# Nanobody edits at a helical site on a RelA/SpoT family protein

The target was a RelA/SpoT family protein from Streptococcus sanguinis, possibly a single domain of it. The site was mostly helical, with adjoining strand and loop residues, and mixed hydrophobic side chains with several acidic ones.

Target sequence: MEKNLKEILSQFDSTKNNYERLLEYIEATIKSLMENEKIQIHEIKGRIKDKESLSKKIETKDYKYSSLSDITDICGIRIITYFSDDVDKIASLLEEEFDLDKENSIDKRKPKILLNLAMYLYTIY

Starting nanobody: QVQLVESGGGLVQPGGSLRLSCAASGITYRNYLMGWYRQAPGKQRELVARSIFRRVKDYADSVKGRFTISRDNDKSTVYLQMNSLKPEDTAVYYCNIVSFSLRIPPLEDSWGQGTQVTVSS

Folding the sequences together gives this model.
């Protein structure tokens, strides 16, 4: 139980730079897709859980995780659009471009939406 | 183990064309970035063209409009079509692949051996 926590945090430390590189690639891809489709976005922001948040999640989930790969929301990307009618188009473009993990992705096509590989899609209006 | 085999380099006159190929094997993850870099003698390796995921392409300013990157995912192969070649395009061209899982990115960063492109009268 606590042994798994130590191992997961060690895995996180050794792979954090790879998460940062992944977010950079995904952000660049999303920006290029939006530019090509002439879709204005307000904000795109990536995030990575810090170790405190990761530890708390493992503890509150009763140590059910056996490795870092079991935790699907270690990083996420938030996309905020100006117009709500762009949300479905953006979601479709992302589904075509990325090999999404459908089991852990939540398709939220509302002003406060969640779609991804731990991605969140919002409208600012 | 990712292995990369590059081909298509050679000697060509200014204004000519070449098509580089890079065939990959042993890719573990389905999501990958494929690209071409080049290094001229005495210079640092620089990005030429990069295909990010399925359709996003990124080109160096010096090759925009002349070079086209494409990929055949069924064959795990990336191509670089080089048109209107100039003497300044002379370099060793390297294929690069970065593959990863979107959830957990253990990145596999692999390079080819390089193929020489020479543009000379």
């Amino acid at each position: 139980m606590e042994k798994n926590l130590k191992e997961i945090l060690s895995q996180f430390d050794s792979t954090k730079n790879n998460y940062e590189r992944l977010l950079e690639y995904i952000e660049a891809t999303i920006k290029s897709l939006m530019e090509n489709e002439k879709i204005q976005i307000h904000e795109i922001k990536g995030r990575i859980k810090d170790k405190e948040s990761l530890s708390k999640k493992i503890e509150t989930k009763d140590y059910k995780y056996s490795s870092l790969s079991d935790i699907t929301d270690i990083c996420g990307i938030r996309i905020i659009t100006y117009f709500s009618d762009d949300v479905d188009k953006i979601a479709s473009l992302l589904e075509e471009e990325f090999d999404l993990d459908k089991e852990n992705s939540i398709d939220k096509r509302k002003p406060k939406i969640l779609l991804n590989l731990a991605m969140y899609l919002y409208t600012i209006y | 183990q990712v292995q990369l085999v590059e081909s298509g380099g050679g000697l060509v006159q200014p204004g000519g064309s070449l098509r580089l190929s890079c065939a990959a094997s042993g890719i573990t993850y389905r999501n990958y970035l494929m690209g071409w870099y080049r290094q001229a003698p005495g210079k640092q390796r620089e990005l030429v063209a990069r295909s990010i995921f399925r359709r996003v392409k990124d080109y160096a300013d010096s090759v925009k409009g002349r070079f086209t990157i494409s990929r055949d995912n069924d064959k795990s192969t990336v191509y670089l079509q080089m048109n209107s070649l100039k003497p300044e395009d002379t370099a060793v061209y390297y294929c690069n692949i970065v593959s990863f899982s979107l959830r957990i990115p253990p990145l596999e960063d692999s390079w080819g051996q390089g193929t020489q492109v020479t543009v000379s009268s």

All structures and outcomes described here were computed, and none rests on a measured affinity. Numbering is sequential along each chain and follows no antibody scheme. Each trial edited the reference, meaning the best nanobody so far, and was compared with it. Edits were carried forward only where stated.

## The CDR loops

Trial 1, R55->G + L102->I + R103->K + D109->T, gave a predicted loss. It removed a positive charge from CDR2 and a negative one from CDR3, alongside two conservative edits. Neither this variant nor the starting nanobody could be placed reliably on the target, so contacts could not explain the result.

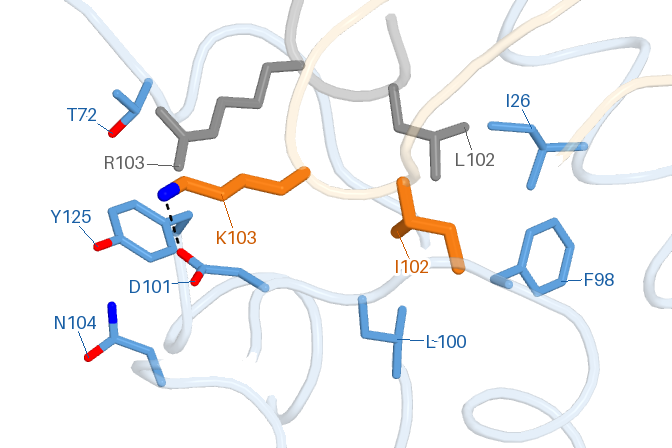
L102->I + R103->K with target I26, F98 and L100, showing old side chains in gray, new ones in orange and target residues in blue. Here and below, any dashes link polar atoms that lie close in one sampled model; some don't hold up in repeat predictions, and the text doesn't count them.

Trial 2, R30->Q + L102->F, left the prediction essentially unchanged. With a neutral amide in CDR1 and an aromatic ring in CDR3, the nanobody still had no well-defined position on the target.

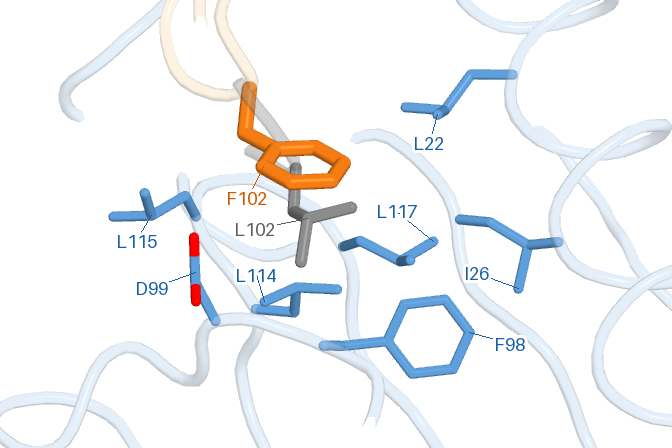
L102->F with target L22, I26, F98 and L114.

In trial 3, I52->S + V56->A + D58->Y + P105->V produced a large predicted gain. A defined binding mode appeared where there had been none. In CDR2, S52 formed a hydrogen bond to target E97, A56 rested against target L33, and Y58 grazed target S32. V105 in CDR3 had no consistent partner at this stage. The smaller side chains at binder positions 52 and 56 may have let CDR2 approach the helices, although no edit was isolated. All four were carried forward in the new reference.

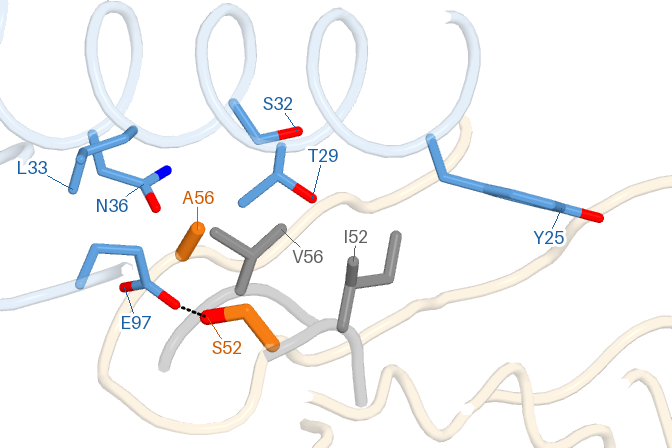
V56->A + I52->S with target T29, L33 and E97.

## The helical face and its acidic edge

Trial 4, L33->S + S101->G + R103->Y + I104->V, was predicted to destabilize the complex severely. In the reference, binder L33 lay against target Y25 and binder R103 against target L115, while binder S101 and I104 made no lasting contact. The variant had no dependable placement. Losing leucine beside the tyrosine ring, or loosening CDR3 with glycine, could have contributed.

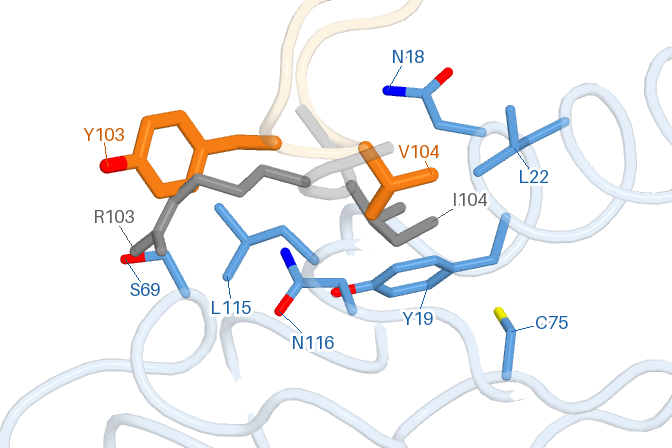
R103->Y + I104->V with target Y19, L115 and N116.

Trial 5, R54->H + R103->S, made no appreciable difference to the prediction. Binder H54 kept the arginine's hydrogen bond to the backbone of target E96 and its contact with target E97, and also leaned on target E96. Binder S103 still met target L115. Neither arginine therefore seemed essential in this setting, perhaps because these contacts did not require a positive charge.

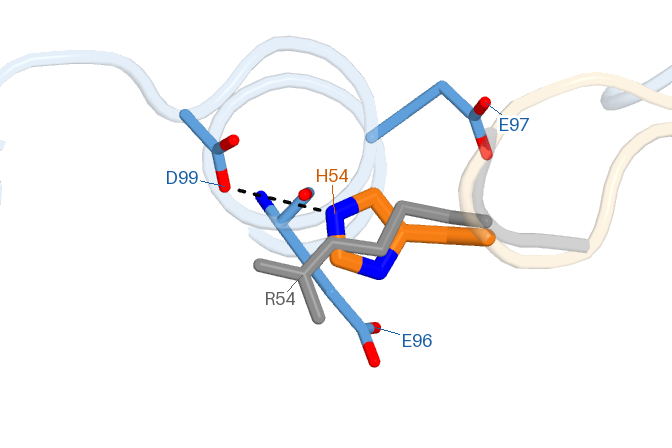
R54->H with target E96, E97 and D99.

Trial 6, F100->V + S101->Q + L107->I + D109->N, brought a large predicted loss. Binder F100 had covered target L22, and binder L107 had spanned target R21, L22 and Y25. Binder D109 had formed a salt bridge with target R21 and a hydrogen bond to target Y25. The variant could not be positioned with confidence. Asparagine cannot supply that ion pair, and valine has less reach than phenylalanine, but their effects were not separated from those of the other edits.

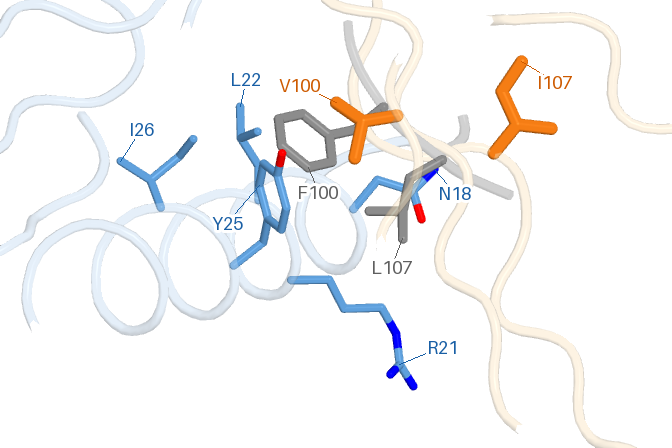
L107->I + F100->V with target R21, L22 and Y25.

## The CDR3 tip and its flanks

In trial 7, R50->Q + F53->L + L102->F + I104->P was predicted to destabilize the complex. Binder Q50 gave up the arginine's light contact with target Y25 and A28, while binder L53 stayed at the fringe of target E97. Yet binder F102 reached target I26, F98, L100, L114 and L117, where leucine had met only target L114, and binder P104 picked up target S69. The added contacts did not explain the loss, and showed that touching more of the target was no guarantee of a gain.

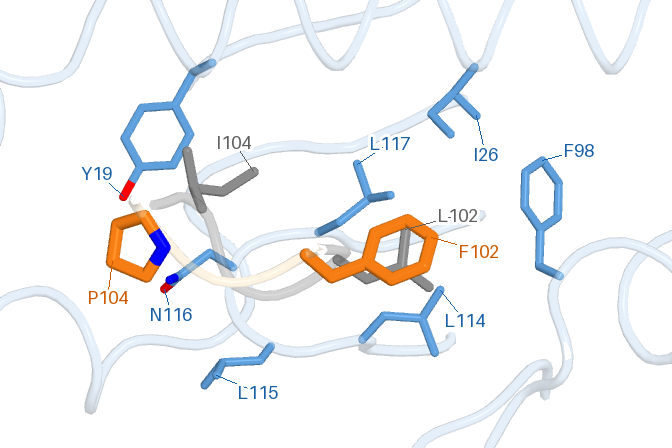
L102->F + I104->P with target I26, F98, L114 and L117.

Trial 8, R54->N + V98->M + I104->M + D109->E, resulted in a predicted loss. Binder N54 and M98 kept their predecessors' contacts, and binder M104 added a backbone hydrogen bond with target Y125. Binder E109 retained the polar links to target R21 and Y25 but no longer packed against the arginine. Elsewhere, binder N31 bonded to the backbone of target D99 and binder F100 reached target I26, while binder L102 left target L114. The longer side chains may have shifted CDR3, but these mixed changes gave no clear cause.

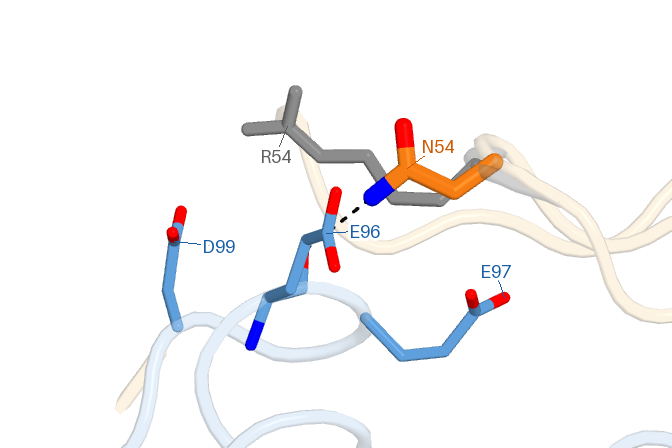
R54->N with target E96, E97 and D99.

## CDR1, CDR2 and the rim of the site

For trial 9, R30->S + A56->V, the predicted loss was large. Binder R30 had formed a salt bridge with target D99, and binder A56 had sat against target L33. Afterwards no reliable binding mode remained. Serine could not replace the charge, and branched valine may have crowded a space suited to a methyl group. Every design with valine at binder position 56 lacked a defined placement, which supported that reading without excluding a role for the salt bridge.

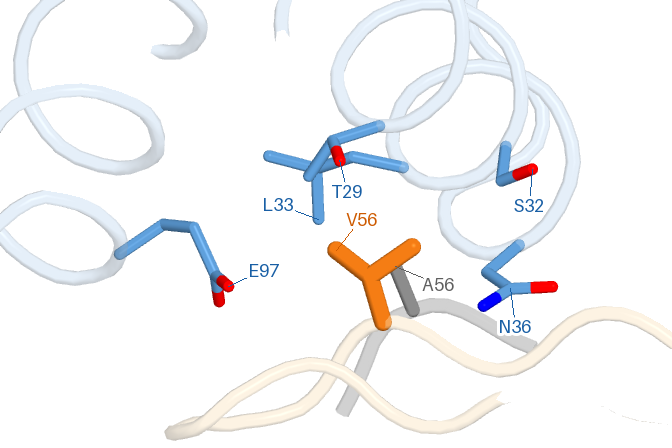
A56->V with target T29, S32, L33 and N36.

Trial 10, K57->L + F100->M + R103->Q + P106->L, was predicted to destabilize the complex. The backbone hydrogen bond at binder position 57 moved from target N36 to target S32, and the leucine settled against target T29 and S32. Binder R54 and R55 traded backbone-mediated hydrogen bonds for salt bridges with target E96 and E97, and binder A56 lost target L33. In CDR3, M100 kept target L22, but Q103 left target L115 and L106 had no regular partner. A displaced CDR2 was one plausible cause, despite its new ion pairs.

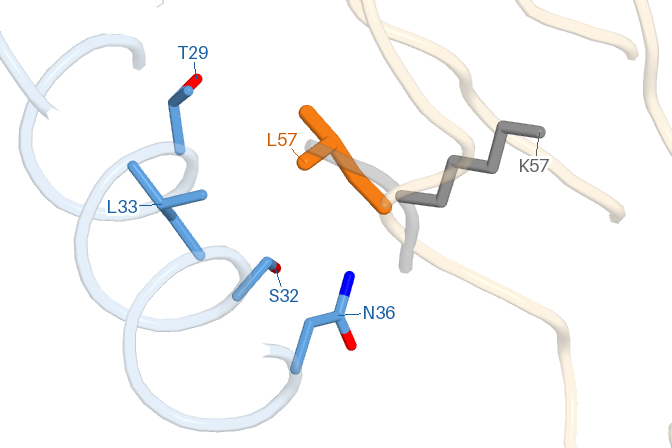
K57->L with target T29, S32 and N36.

Trial 11, S101->F + I104->T, was about neutral in the prediction. Neither original residue had engaged the target consistently. Binder F101 only brushed target L115, and binder T104 remained free. Additional contacts from binder F100 to target Y25 and I26, and from binder P106 to target Y19, brought no evident benefit.

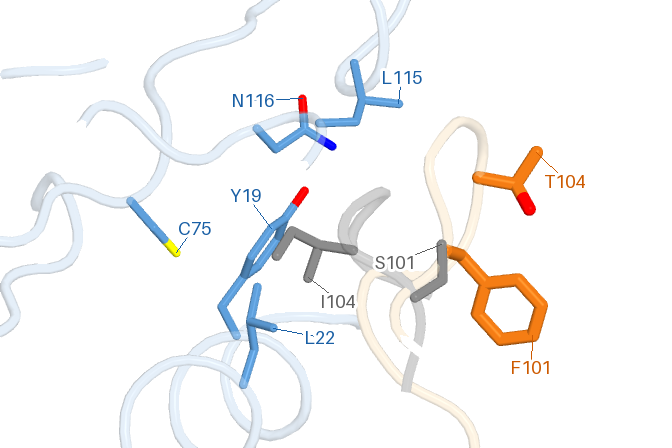
S101->F + I104->T with target Y19, L115 and N116.

## Around target Y25 and E97

In trial 12, L33->F + F53->G led to a predicted loss. Binder F33 kept target Y25 and added target F98, while binder position 53 remained marginal. Binder S52 exchanged its hydrogen bond to target E97 for contact with target T29, and binder K57 lost its backbone bond to target N36. New hydrogen bonds joined binder N31 to target D99 and binder A56 to target E97. Either the larger ring or the flexible glycine may have disturbed the seating of CDR2.

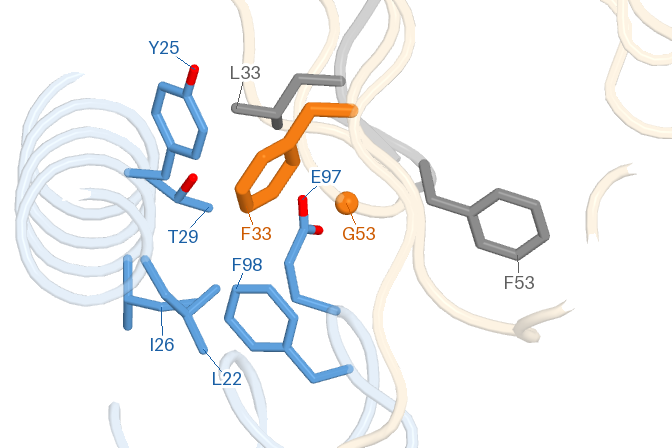
L33->F + F53->G with target Y25, T29, E97 and F98.

Trial 13, P106->W + L107->I, was predicted to stabilize the complex. Binder I107 kept target R21 and Y25 and met target N18 in place of target L22. Binder W106 had no persistent contact, whereas proline had skimmed target N18. Replacing the proline may have changed the shape of CDR3, though the contacts alone did not account for the gain. L107->I had also been part of the large loss in trial 6, so its own contribution remained uncertain. Both edits entered the reference.

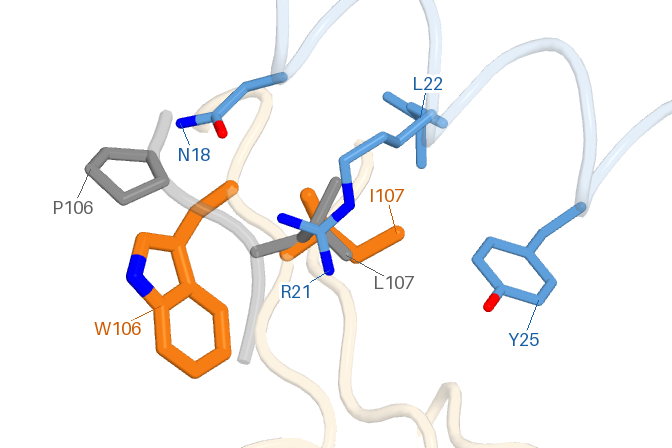
L107->I + P106->W with target N18, R21, L22 and Y25.

Trial 14, F53->D + R54->Y + R55->F + V98->I, caused a large predicted loss. Binder R54 had engaged target E96 and E97. Binder R55 had formed a salt bridge with target E96 while lying against target L33 and L93, and binder V98 had contacted target Y25. No trustworthy arrangement emerged for the variant. Removing two positive charges and adding a negative one probably suited this acidic patch poorly, although no single edit could be blamed.

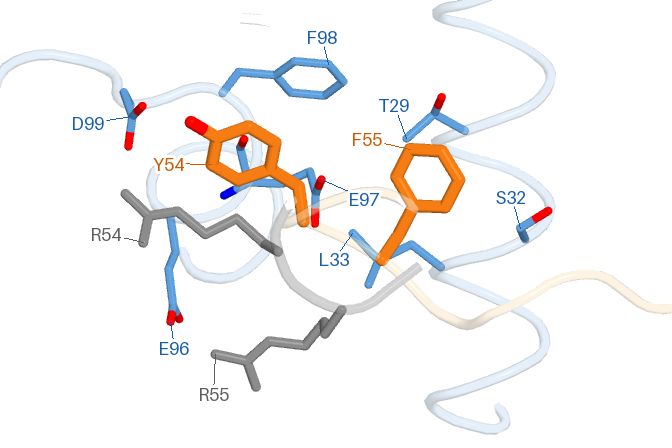
R55->F + R54->Y with target L33, E96, E97 and D99, with the variant laid onto the earlier design's pose.

## The hydrophobic surface beneath CDR3

Trial 15, F53->S + S99->Q + F100->Y + L102->I, yielded a predicted gain. Binder L102 had contacted target L22, I26 and L114, whereas isoleucine sat among target I26, F98, L114 and L117. Binder Y100 preserved the ring contact with target L22, and binder S53 and Q99 had no steady partners. A closer fit of isoleucine to the hydrophobic cluster was plausible but not isolated. Any such benefit depended on context, since the same edit had been part of the loss in trial 1. All four edits were carried forward.

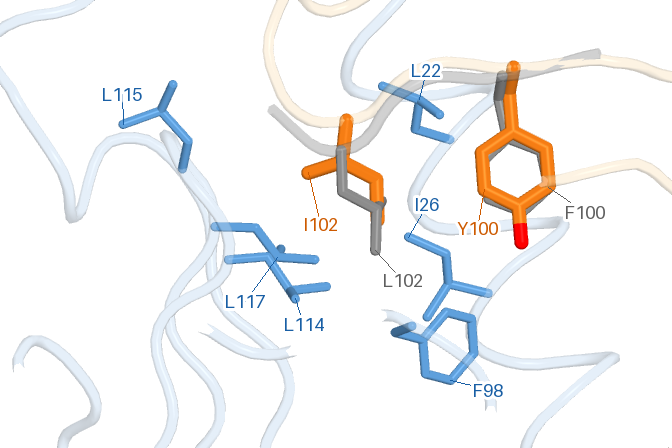
L102->I + F100->Y with target L22, I26, F98, L114 and L117.

In trial 16, Y58->L + V105->L was predicted to destabilize the complex. By now binder V105 was nestled among target T15, N18, Y19, L22 and N116, with a backbone hydrogen bond to target N18. Leucine reached target C75 but lost target T15 and N18, including that bond. Binder position 58 still only grazed target S32, although nearby binder A56 lost target L33. The longer side chain may have fitted less well in CDR3, but the change in CDR2 could also have mattered.

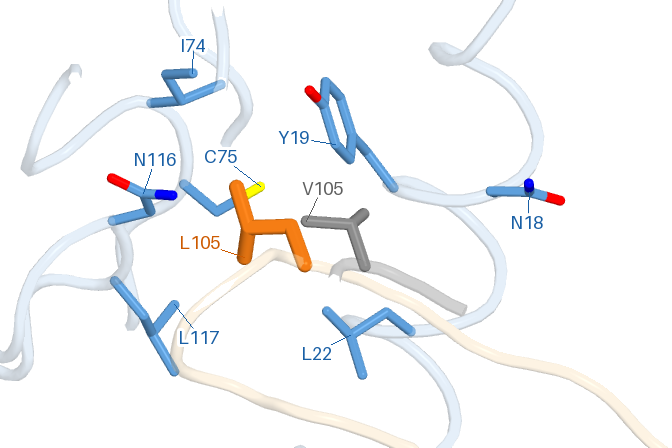
V105->L with target N18, Y19, L22, C75 and N116.

Trial 17, L33->Q + S52->R + Y100->I + I102->F, gave a large predicted loss. Binder Q33 replaced hydrophobic contact with target Y25 by a hydrogen bond to target T29. Binder R52 turned to target A28, T29 and S32, leaving binder S53 to bond with target E97. Binder I100 kept target L22, but binder F102 retained only target I26 and F98. Binder R54 also lost its packing against target E97 and its salt bridge with target D99, and binder R103 left target L115. The bulkier residues at binder positions 52 and 102 may have unsettled both loops.

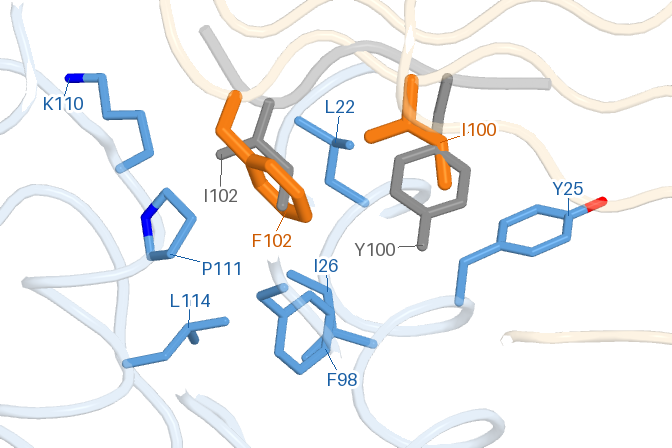
I102->F + Y100->I with target L22, I26, F98 and L114.

## The complete interface

The best design came from trial 15 and combined the edits of trials 3, 13 and 15. It represented a large predicted gain over the start, and its interface was modelled with moderate confidence.

Final nanobody: QVQLVESGGGLVQPGGSLRLSCAASGITYRNYLMGWYRQAPGKQRELVARSSSRRAKYYADSVKGRFTISRDNDKSTVYLQMNSLKPEDTAVYYCNIVQYSIRIVWIEDSWGQGTQVTVSS

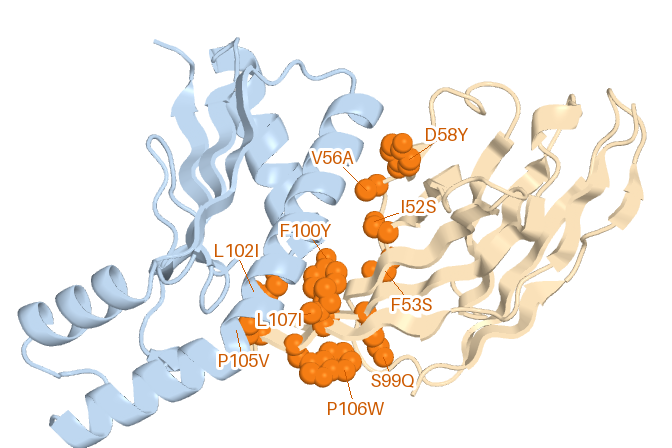
The final complex, with the target in pale blue, the binder in pale orange and side chains that differ from the start as orange spheres.

The predictions favored a CDR3 that laid mostly medium-sized hydrophobic side chains across the target. Binder I102 occupied the cluster of target I26, F98, L114 and L117, binder V105 sat beside target N18 and Y19, and an aromatic ring at binder position 100 covered target L22. Binder L33, V98 and I107 surrounded target Y25, while binder D109 paired with target R21.

In CDR2, they favored a small hydrogen-bonding residue at 52 for target E97 and alanine at 56 against target L33. Basic residues matched the acidic rim, with binder R30 and R54 facing target D99, binder R55 facing target E37 and E96, and framework K64 facing target E35. Binder positions 54, 101, 103 and 104 tolerated some substitution.

Because every trial combined edits, these preferences remained inferences. The predictions weighed against designs that enlarged binder positions 52, 56 or 105, replaced binder L33, neutralized binder R30 or D109, or removed the positive charges at binder positions 54 and 55 together. Phenylalanine at binder position 102 never accompanied a gain. Overall, they favored snug hydrophobic contacts and complementary charge over added bulk.